Designing a minibinder against a phage terminase small subunit

A tryptophan, its broad ring flanked by a leucine and a lysine, is the landmark of this site on the terminase small subunit of an uncultured Caudovirales phage. The starting design is a helical minibinder of 78 residues. All structures and binding outcomes described here are computed predictions, not measurements.

The target sequence, which may be one domain of the protein: MATEKKKMGRPPGDTLYPNKAALKEQLVNWLSEGKTLQDFCRQEGAPAFRTMYNWEAEDTEFAADIARARNIGHDAIAEHCLSLADKEPLEVFDEAGNKRYDPGSIAWRKMQIETRVKLLAKWNPRKYGDKTILAGDDQAPVVVEASFDIFGELLKNITLKRQSE

The starting binder: SEEEFFKSIKEFVEEILILVSEQFNVDIDENEDFLEELKKVKDFDDIKKFLKKVAKTNGLKDIFEILLDAVEEAIKIL

Backbone model:
């Protein structure tokens, strides 16, 4: 069968995705949770990654919904950073059989948190960026500013808990 | 273990590559090429070379330079 697709851009009434609007809504909700398009497309019955990408490119309202959903998803990523910081470090046993925290596990977790925090600052500078960006909007939530302080304090606490031998 | 640590680094690099490409509008074909190349990375020397290559791409430089520095620091712990 050589005519696998008259492409979705020419819908003959028996399109590959008859529930296109519902799929778009499902993606928007998925992204709002801080998840990725790649993972959405890995689900059973989901469209291919390039198909969803093309739908975003051809539908400006859908593209706007996606952008808004990803902005909401930044908060979910920030909460993941807090969850990582609260997680007990990997335990290993020394020569005497005593439990110790693995210093490599601590350093690795710090890197994961710092990377994500830097990404958040670039993606959502109003909420997670430098204070100078917020100067024009005094109504920026105090909670957002406190959240950045918490991340910084948490990273310091993880570093201080790291024990050498 | 060293093997488990390498796998963790590779998984994290993949996660960040996906997140960054989706939010910085990186060319989809270029991102697919990077993801395929990442599958072929087998050791710490390969991952450093890969990160240096990705960091030369517009829009990816800042983050992947940070990742490269972090990986180099993490390797020293081993």

That tryptophan is the target's W123. Binder helix 1 runs from target W108 past T115 and L119 to W123 and R70. Helix 2 meets target F49, R50 and Y53, while helix 4 follows the target from G104 to K122. Each mutant is made from the current lead, the best design so far, and compared with it. Every swap is in the binder.

1. What does F12H + A70D do, putting polar side chains on helices 1 and 4? Predicted binding is about the same, and the starting design stays. Binder F12 lies against target W108, M111, Q112 and T115; histidine gives up W108 but keeps M111 and Q112 and hydrogen-bonds to T115. Binder D70 touches target M111, as alanine does, but brings its negative charge near target E114. Gains and losses may cancel.

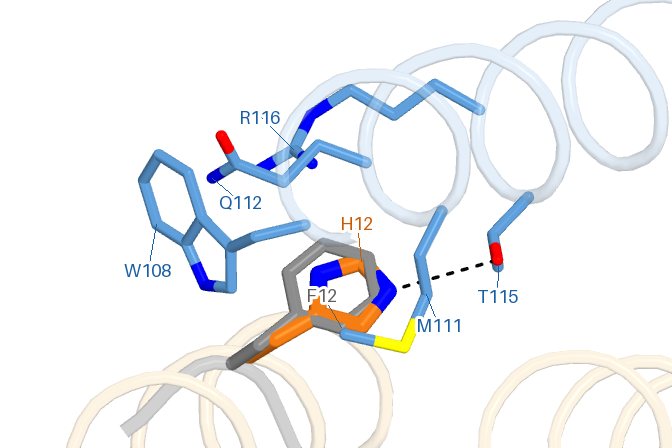
F12H, with the old side chain in gray, the new one in orange, and target W108, M111, Q112 and T115 in blue. The close-ups each come from a single predicted structure, whose polar contacts are dashed; the text counts only contacts that most of the models share.

2. How does L67F fare, with an aromatic ring replacing a leucine on helix 4? It is disfavored by the calculation. Binder L67 rests on target T115, whereas the mutant cannot be placed reliably on the target. The larger, stiffer side chain may fit poorly here.

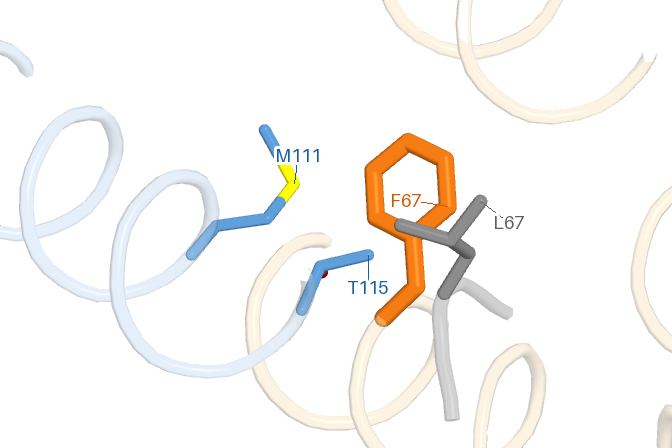
L67F beside target M111 and T115.

3. What comes of A74Y, near the end of helix 4? It is a predicted gain and becomes the current lead. Alanine has no lasting contact, and tyrosine only grazes target A107. Elsewhere, binder V20 leaves target L119, and binder I28 and D29 leave target R50. The ring may help cover the target helix, but these contacts do not explain the gain.

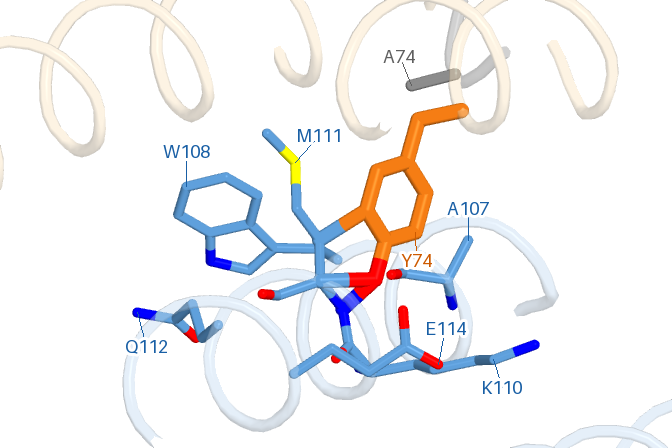
A74Y with target A107, W108, K110 and M111.

4. Does E22Q, which removes a charge from helix 1, make a difference? By the model, this mutant is far less likely to bind. Binder E22 nestles against target T36 and L37, hydrogen-bonds to the backbone of L37 and Q38, and forms a salt bridge with R70. With glutamine, no dependable arrangement emerges. The two side chains are nearly the same size, so the charge and paired hydrogen-bond acceptors of glutamate probably matter.

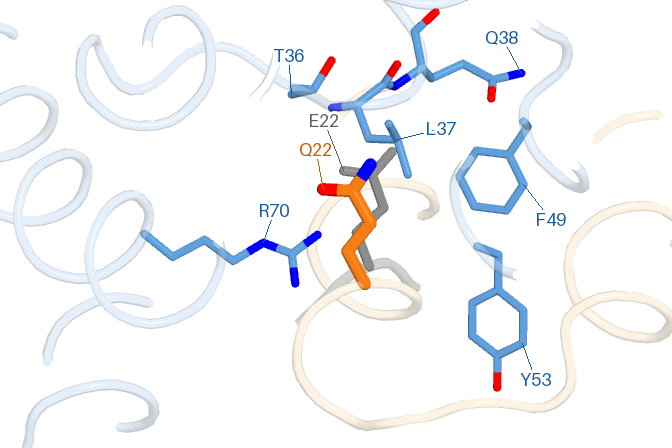
E22Q among target T36, L37, Q38 and R70.

5. What if helix 1 gains bulk and helix 4 sheds some, in L19W + I63V? The calculation sees little change, and neither swap is kept. Tryptophan retains the leucine's contacts with target T36 and W123 and adds target I77. Valine, like isoleucine, meets target L119 and K122, and it also reaches K118. Touching more of the target need not improve a design.

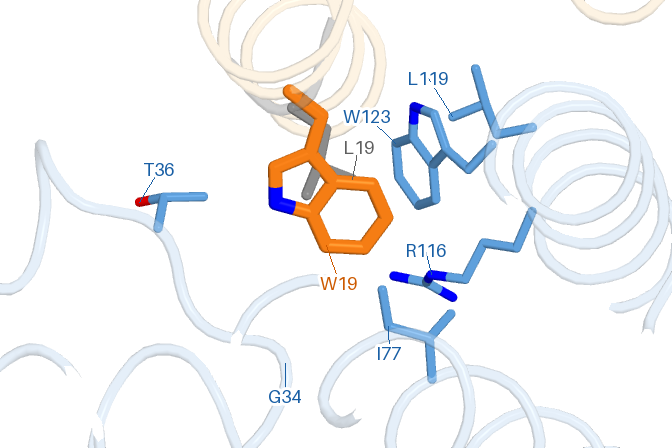
L19W with target T36, I77, L119 and W123.

6. How does the design respond to L67K, a positive charge on helix 4? The result is a large predicted loss. The leucine's contact with target T115 gives way to an uncertain placement of the whole binder. Burying a charge, or bringing it near target K118, could be costly. Taken with L67F, this suggests that both size and nonpolar character count here.

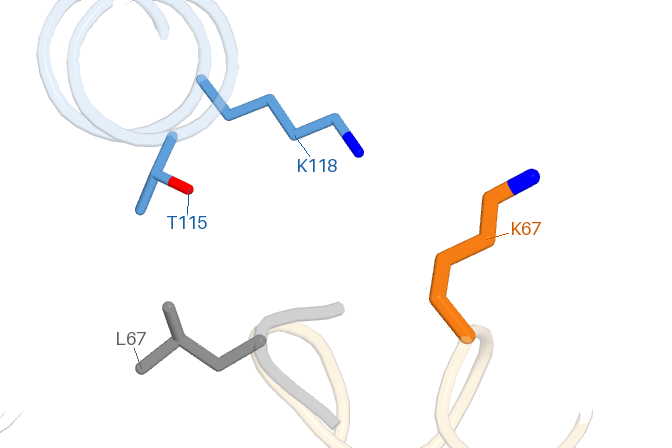
L67K laid onto the earlier design's pose, with target T115 and K118.

7. What happens with F12L, which trades a ring on helix 1 for a branched chain? It is predicted to weaken binding greatly. Phenylalanine spans target W108, M111, Q112 and T115, and with leucine the model finds no convincing complex. Since histidine is tolerated alongside A70D, a flat ring may matter more than hydrophobicity alone.

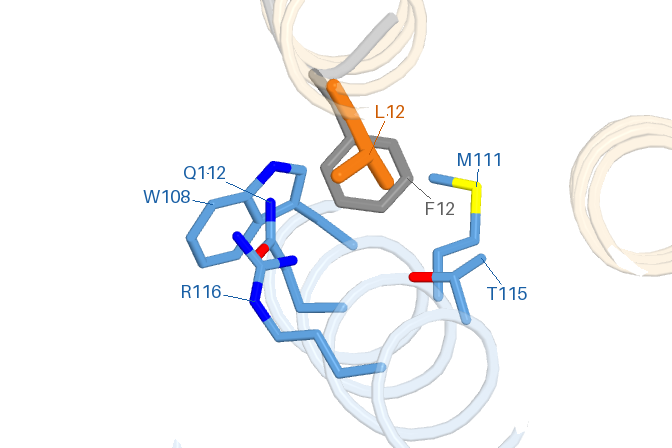
F12L facing target W108, M111, Q112 and T115.

8. And E14D, which shortens an acidic side chain on helix 1 by one carbon? The calculation disfavors it. Binder E14 forms a salt bridge with target R42 in the current lead, and aspartate does too. Meanwhile, binder I9 loses target W108 and binder F24 gains target L119. The contacts offer no clear cause.

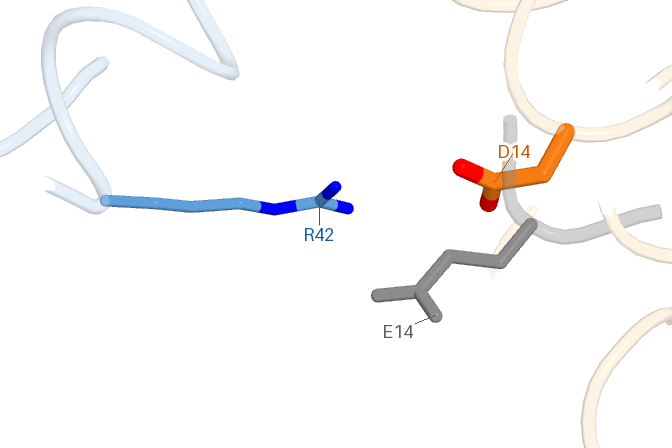
E14D next to target R42.

9. Where does F12M + E15Q take the design, with both swaps on helix 1? It brings a large predicted loss. In the current lead, binder F12 covers the patch around target M111 and binder E15 pairs with target R116. The mutant lacks both ring and charge and has no trustworthy position on the target. This pair alone cannot show which swap is responsible.

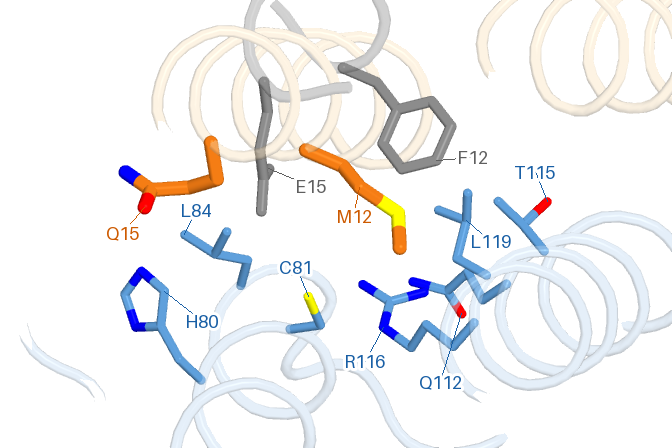
F12M + E15Q with target residues including Q112, T115, R116 and L119.

10. Does lengthening an acidic side chain on helix 2, with D29E, change anything? Predicted binding is essentially unchanged, so the current lead stands. Neither the aspartate nor the glutamate holds a steady contact with the target, which may be why the extra reach counts for little.

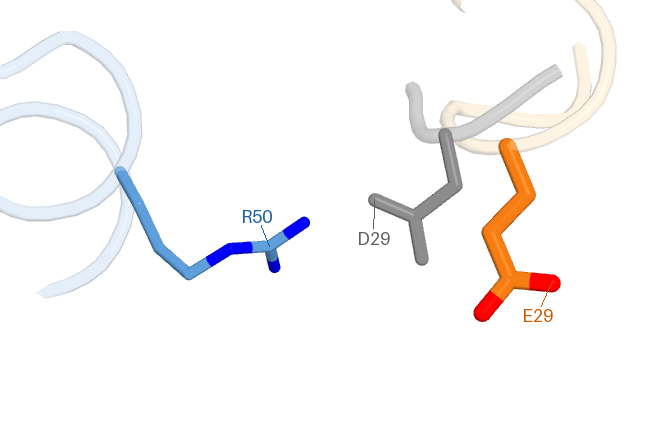
D29E near target R50.

11. What does E15Q do by itself on helix 1? It comes out about level in the calculation and is not kept. The salt bridge to target R116 disappears, while binder D29 regains one with target R50. The charge at position 15 thus looks dispensable, which points to F12M, alone or in combination, as the trouble in mutant 9.

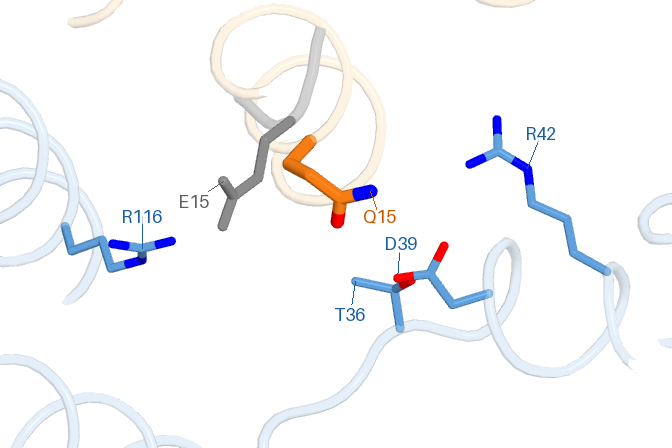
E15Q with target T36, D39, R42 and R116.

12. How about F12V + I63W, smaller on helix 1 and larger on helix 4? The calculation strongly disfavors it. Binder F12 normally sits by target M111 and T115, and binder I63 by target L119 and K122, but the mutant's placement is unresolved. Losing the ring at 12 is a plausible cause, though tryptophan at 63 might also crowd the interface.

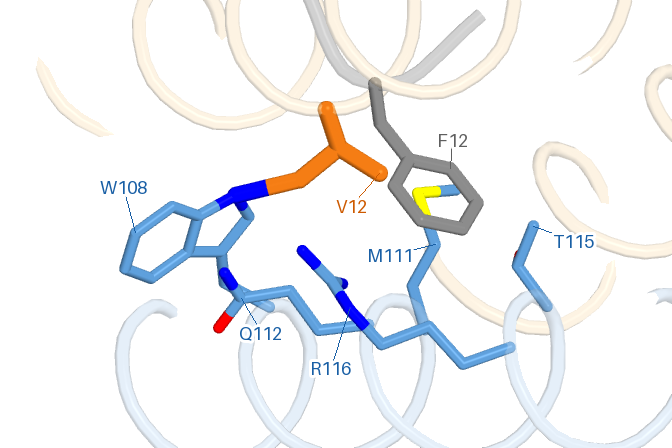
F12V beside target W108, M111, Q112 and T115.

13. What follows from F12M + Y74L, which replaces a ring on each of helices 1 and 4? Binding becomes far less likely, by the model. Binder F12 has broad contact around target M111 and binder Y74 brushes target A107; without them, no reliable complex appears. The swaps cannot be separated, but every mutant so far without a ring at 12 shows a large predicted loss.

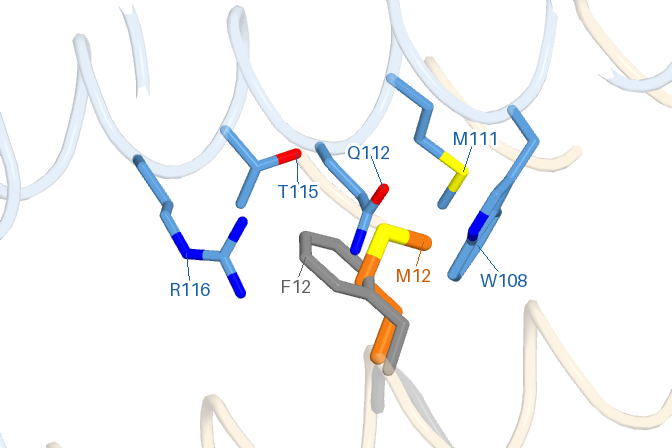
F12M laid onto the earlier design's pose, with target W108, M111, Q112 and T115.

14. What is the effect of I63E, an acid in place of a nonpolar residue on helix 4? It is predicted to strengthen binding greatly, and it joins A74Y in the current lead. Glutamate lies against target L119 and K122, just as isoleucine does, but the binder shifts. Binder I16, V20 and D62 gain packing against target R116, W123 and K122, respectively, while binder F5 and I9 leave target W108 and binder Q23 leaves target R70. Glutamate may suit this spot because its carbon chain can pack while its charged tip sits near a lysine. The shift itself may also contribute.

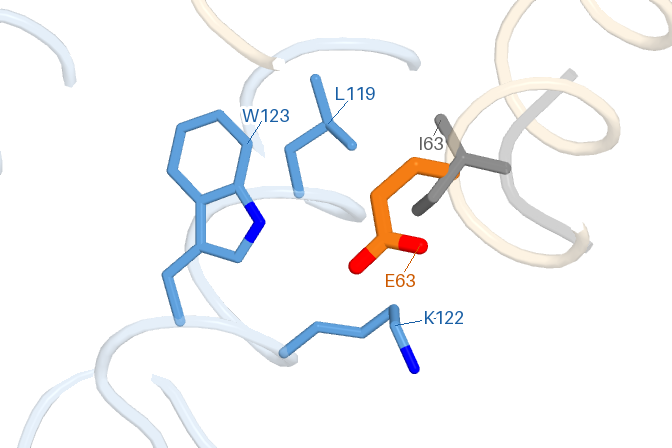
I63E with target L119, K122 and W123.

15. How does I28Y + A70N turn out, adding a ring to helix 2 and an amide to helix 4? The pair is favored by the calculation, and both swaps enter the current lead. Tyrosine keeps the isoleucine's contacts with target F49 and Y53, adds R50, and hydrogen-bonds through its own backbone to Y53. Asparagine skims target M111 and T115, as alanine does, plus E114 and K118. Binder N31 also gains a hydrogen bond to target Q38, and binder V71 settles against target M111. A ring plausibly suits a patch of aromatics and arginine, but neither swap can be credited alone.

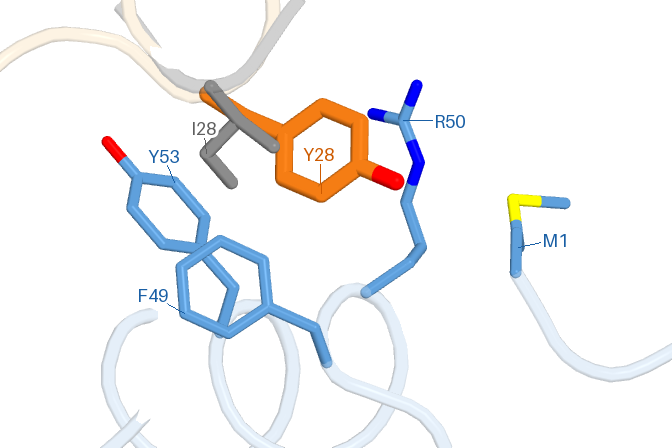
I28Y beside target F49, R50 and Y53.

16. What does a ring on helix 1 do, in Q23Y? It causes a large predicted loss. Glutamine hydrogen-bonds to target H74 and leans on W123; tyrosine touches both, and R70 too, but lacks that bond. Packing also rearranges: binder I16 moves from target R116 to L119, binder L19 and V20 lose target I77 and W123, respectively, and binder F24 and L60 reach target K122. The missing bond and the added bulk are both possible causes.

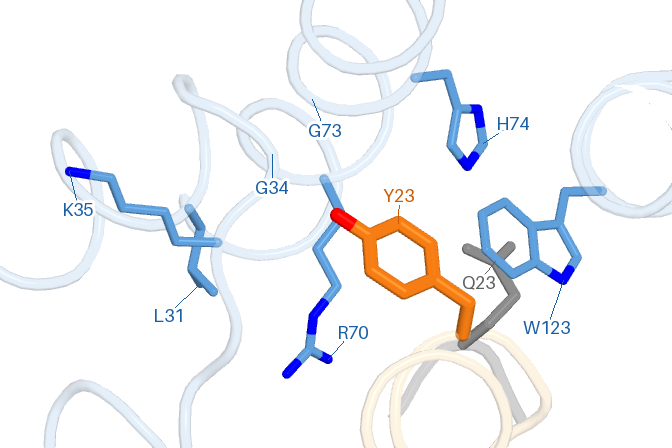
Q23Y among target R70, H74 and W123.

17. And what of L35Y, another ring, this time on helix 2? The model makes this mutant much less likely to bind. Leucine lightly touches target Q38, while tyrosine has no consistent partner. Binder E22 gains packing against target R70 but loses its packing with L37 and its hydrogen bond to the Q38 backbone, and binder Y28 loses target R50. The swap may act indirectly, by unsettling E22.

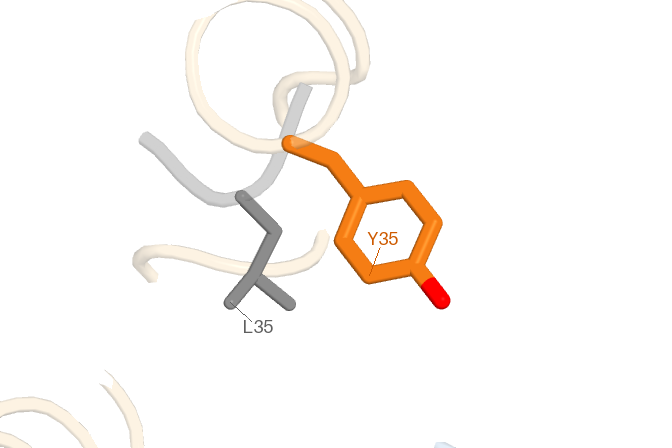
L35Y, with the old binder laid onto the new pose and no target residue close enough to draw.

The best design overall is mutant 15, which carries I28Y + I63E + A70N + A74Y. The calculation strongly favors it over the start, and its interface is predicted with confidence.

Its sequence: SEEEFFKSIKEFVEEILILVSEQFNVDYDENEDFLEELKKVKDFDDIKKFLKKVAKTNGLKDEFEILLDNVEEYIKIL

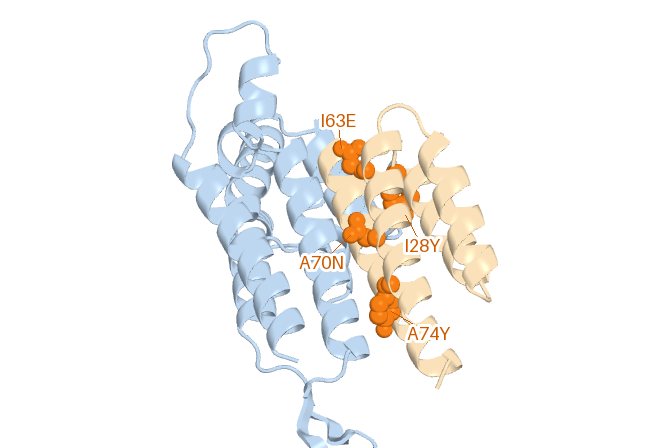
The whole final complex, with the target in pale blue, the binder in pale orange, and the side chains of I28Y + I63E + A70N + A74Y as orange spheres.

So what does this target want from a binder? On helix 1, the predictions favor a flat ring at 12 over target M111, Q112 and T115, a glutamate at 22 to engage target R70 and the backbone of L37 and Q38, and a glutamine at 23 to hydrogen-bond with target H74. They also prefer glutamate to aspartate at 14, opposite target R42.

On helix 4, they favor leucine at 67, tyrosine at 74 and glutamate at 63, the swap with the largest predicted gain. In the final model, binder E63 hydrogen-bonds to target W123, and binder Y74 lies across target A107, W108 and M111. Tyrosine at 28, against target F49, R50 and Y53, is favored together with asparagine at 70. The swaps tried at 15, 19 and 29 appear tolerable.

The predictions argue against a nonaromatic side chain at 12, a neutral amide at 22, phenylalanine or lysine at 67, and tyrosine at 23 or 35.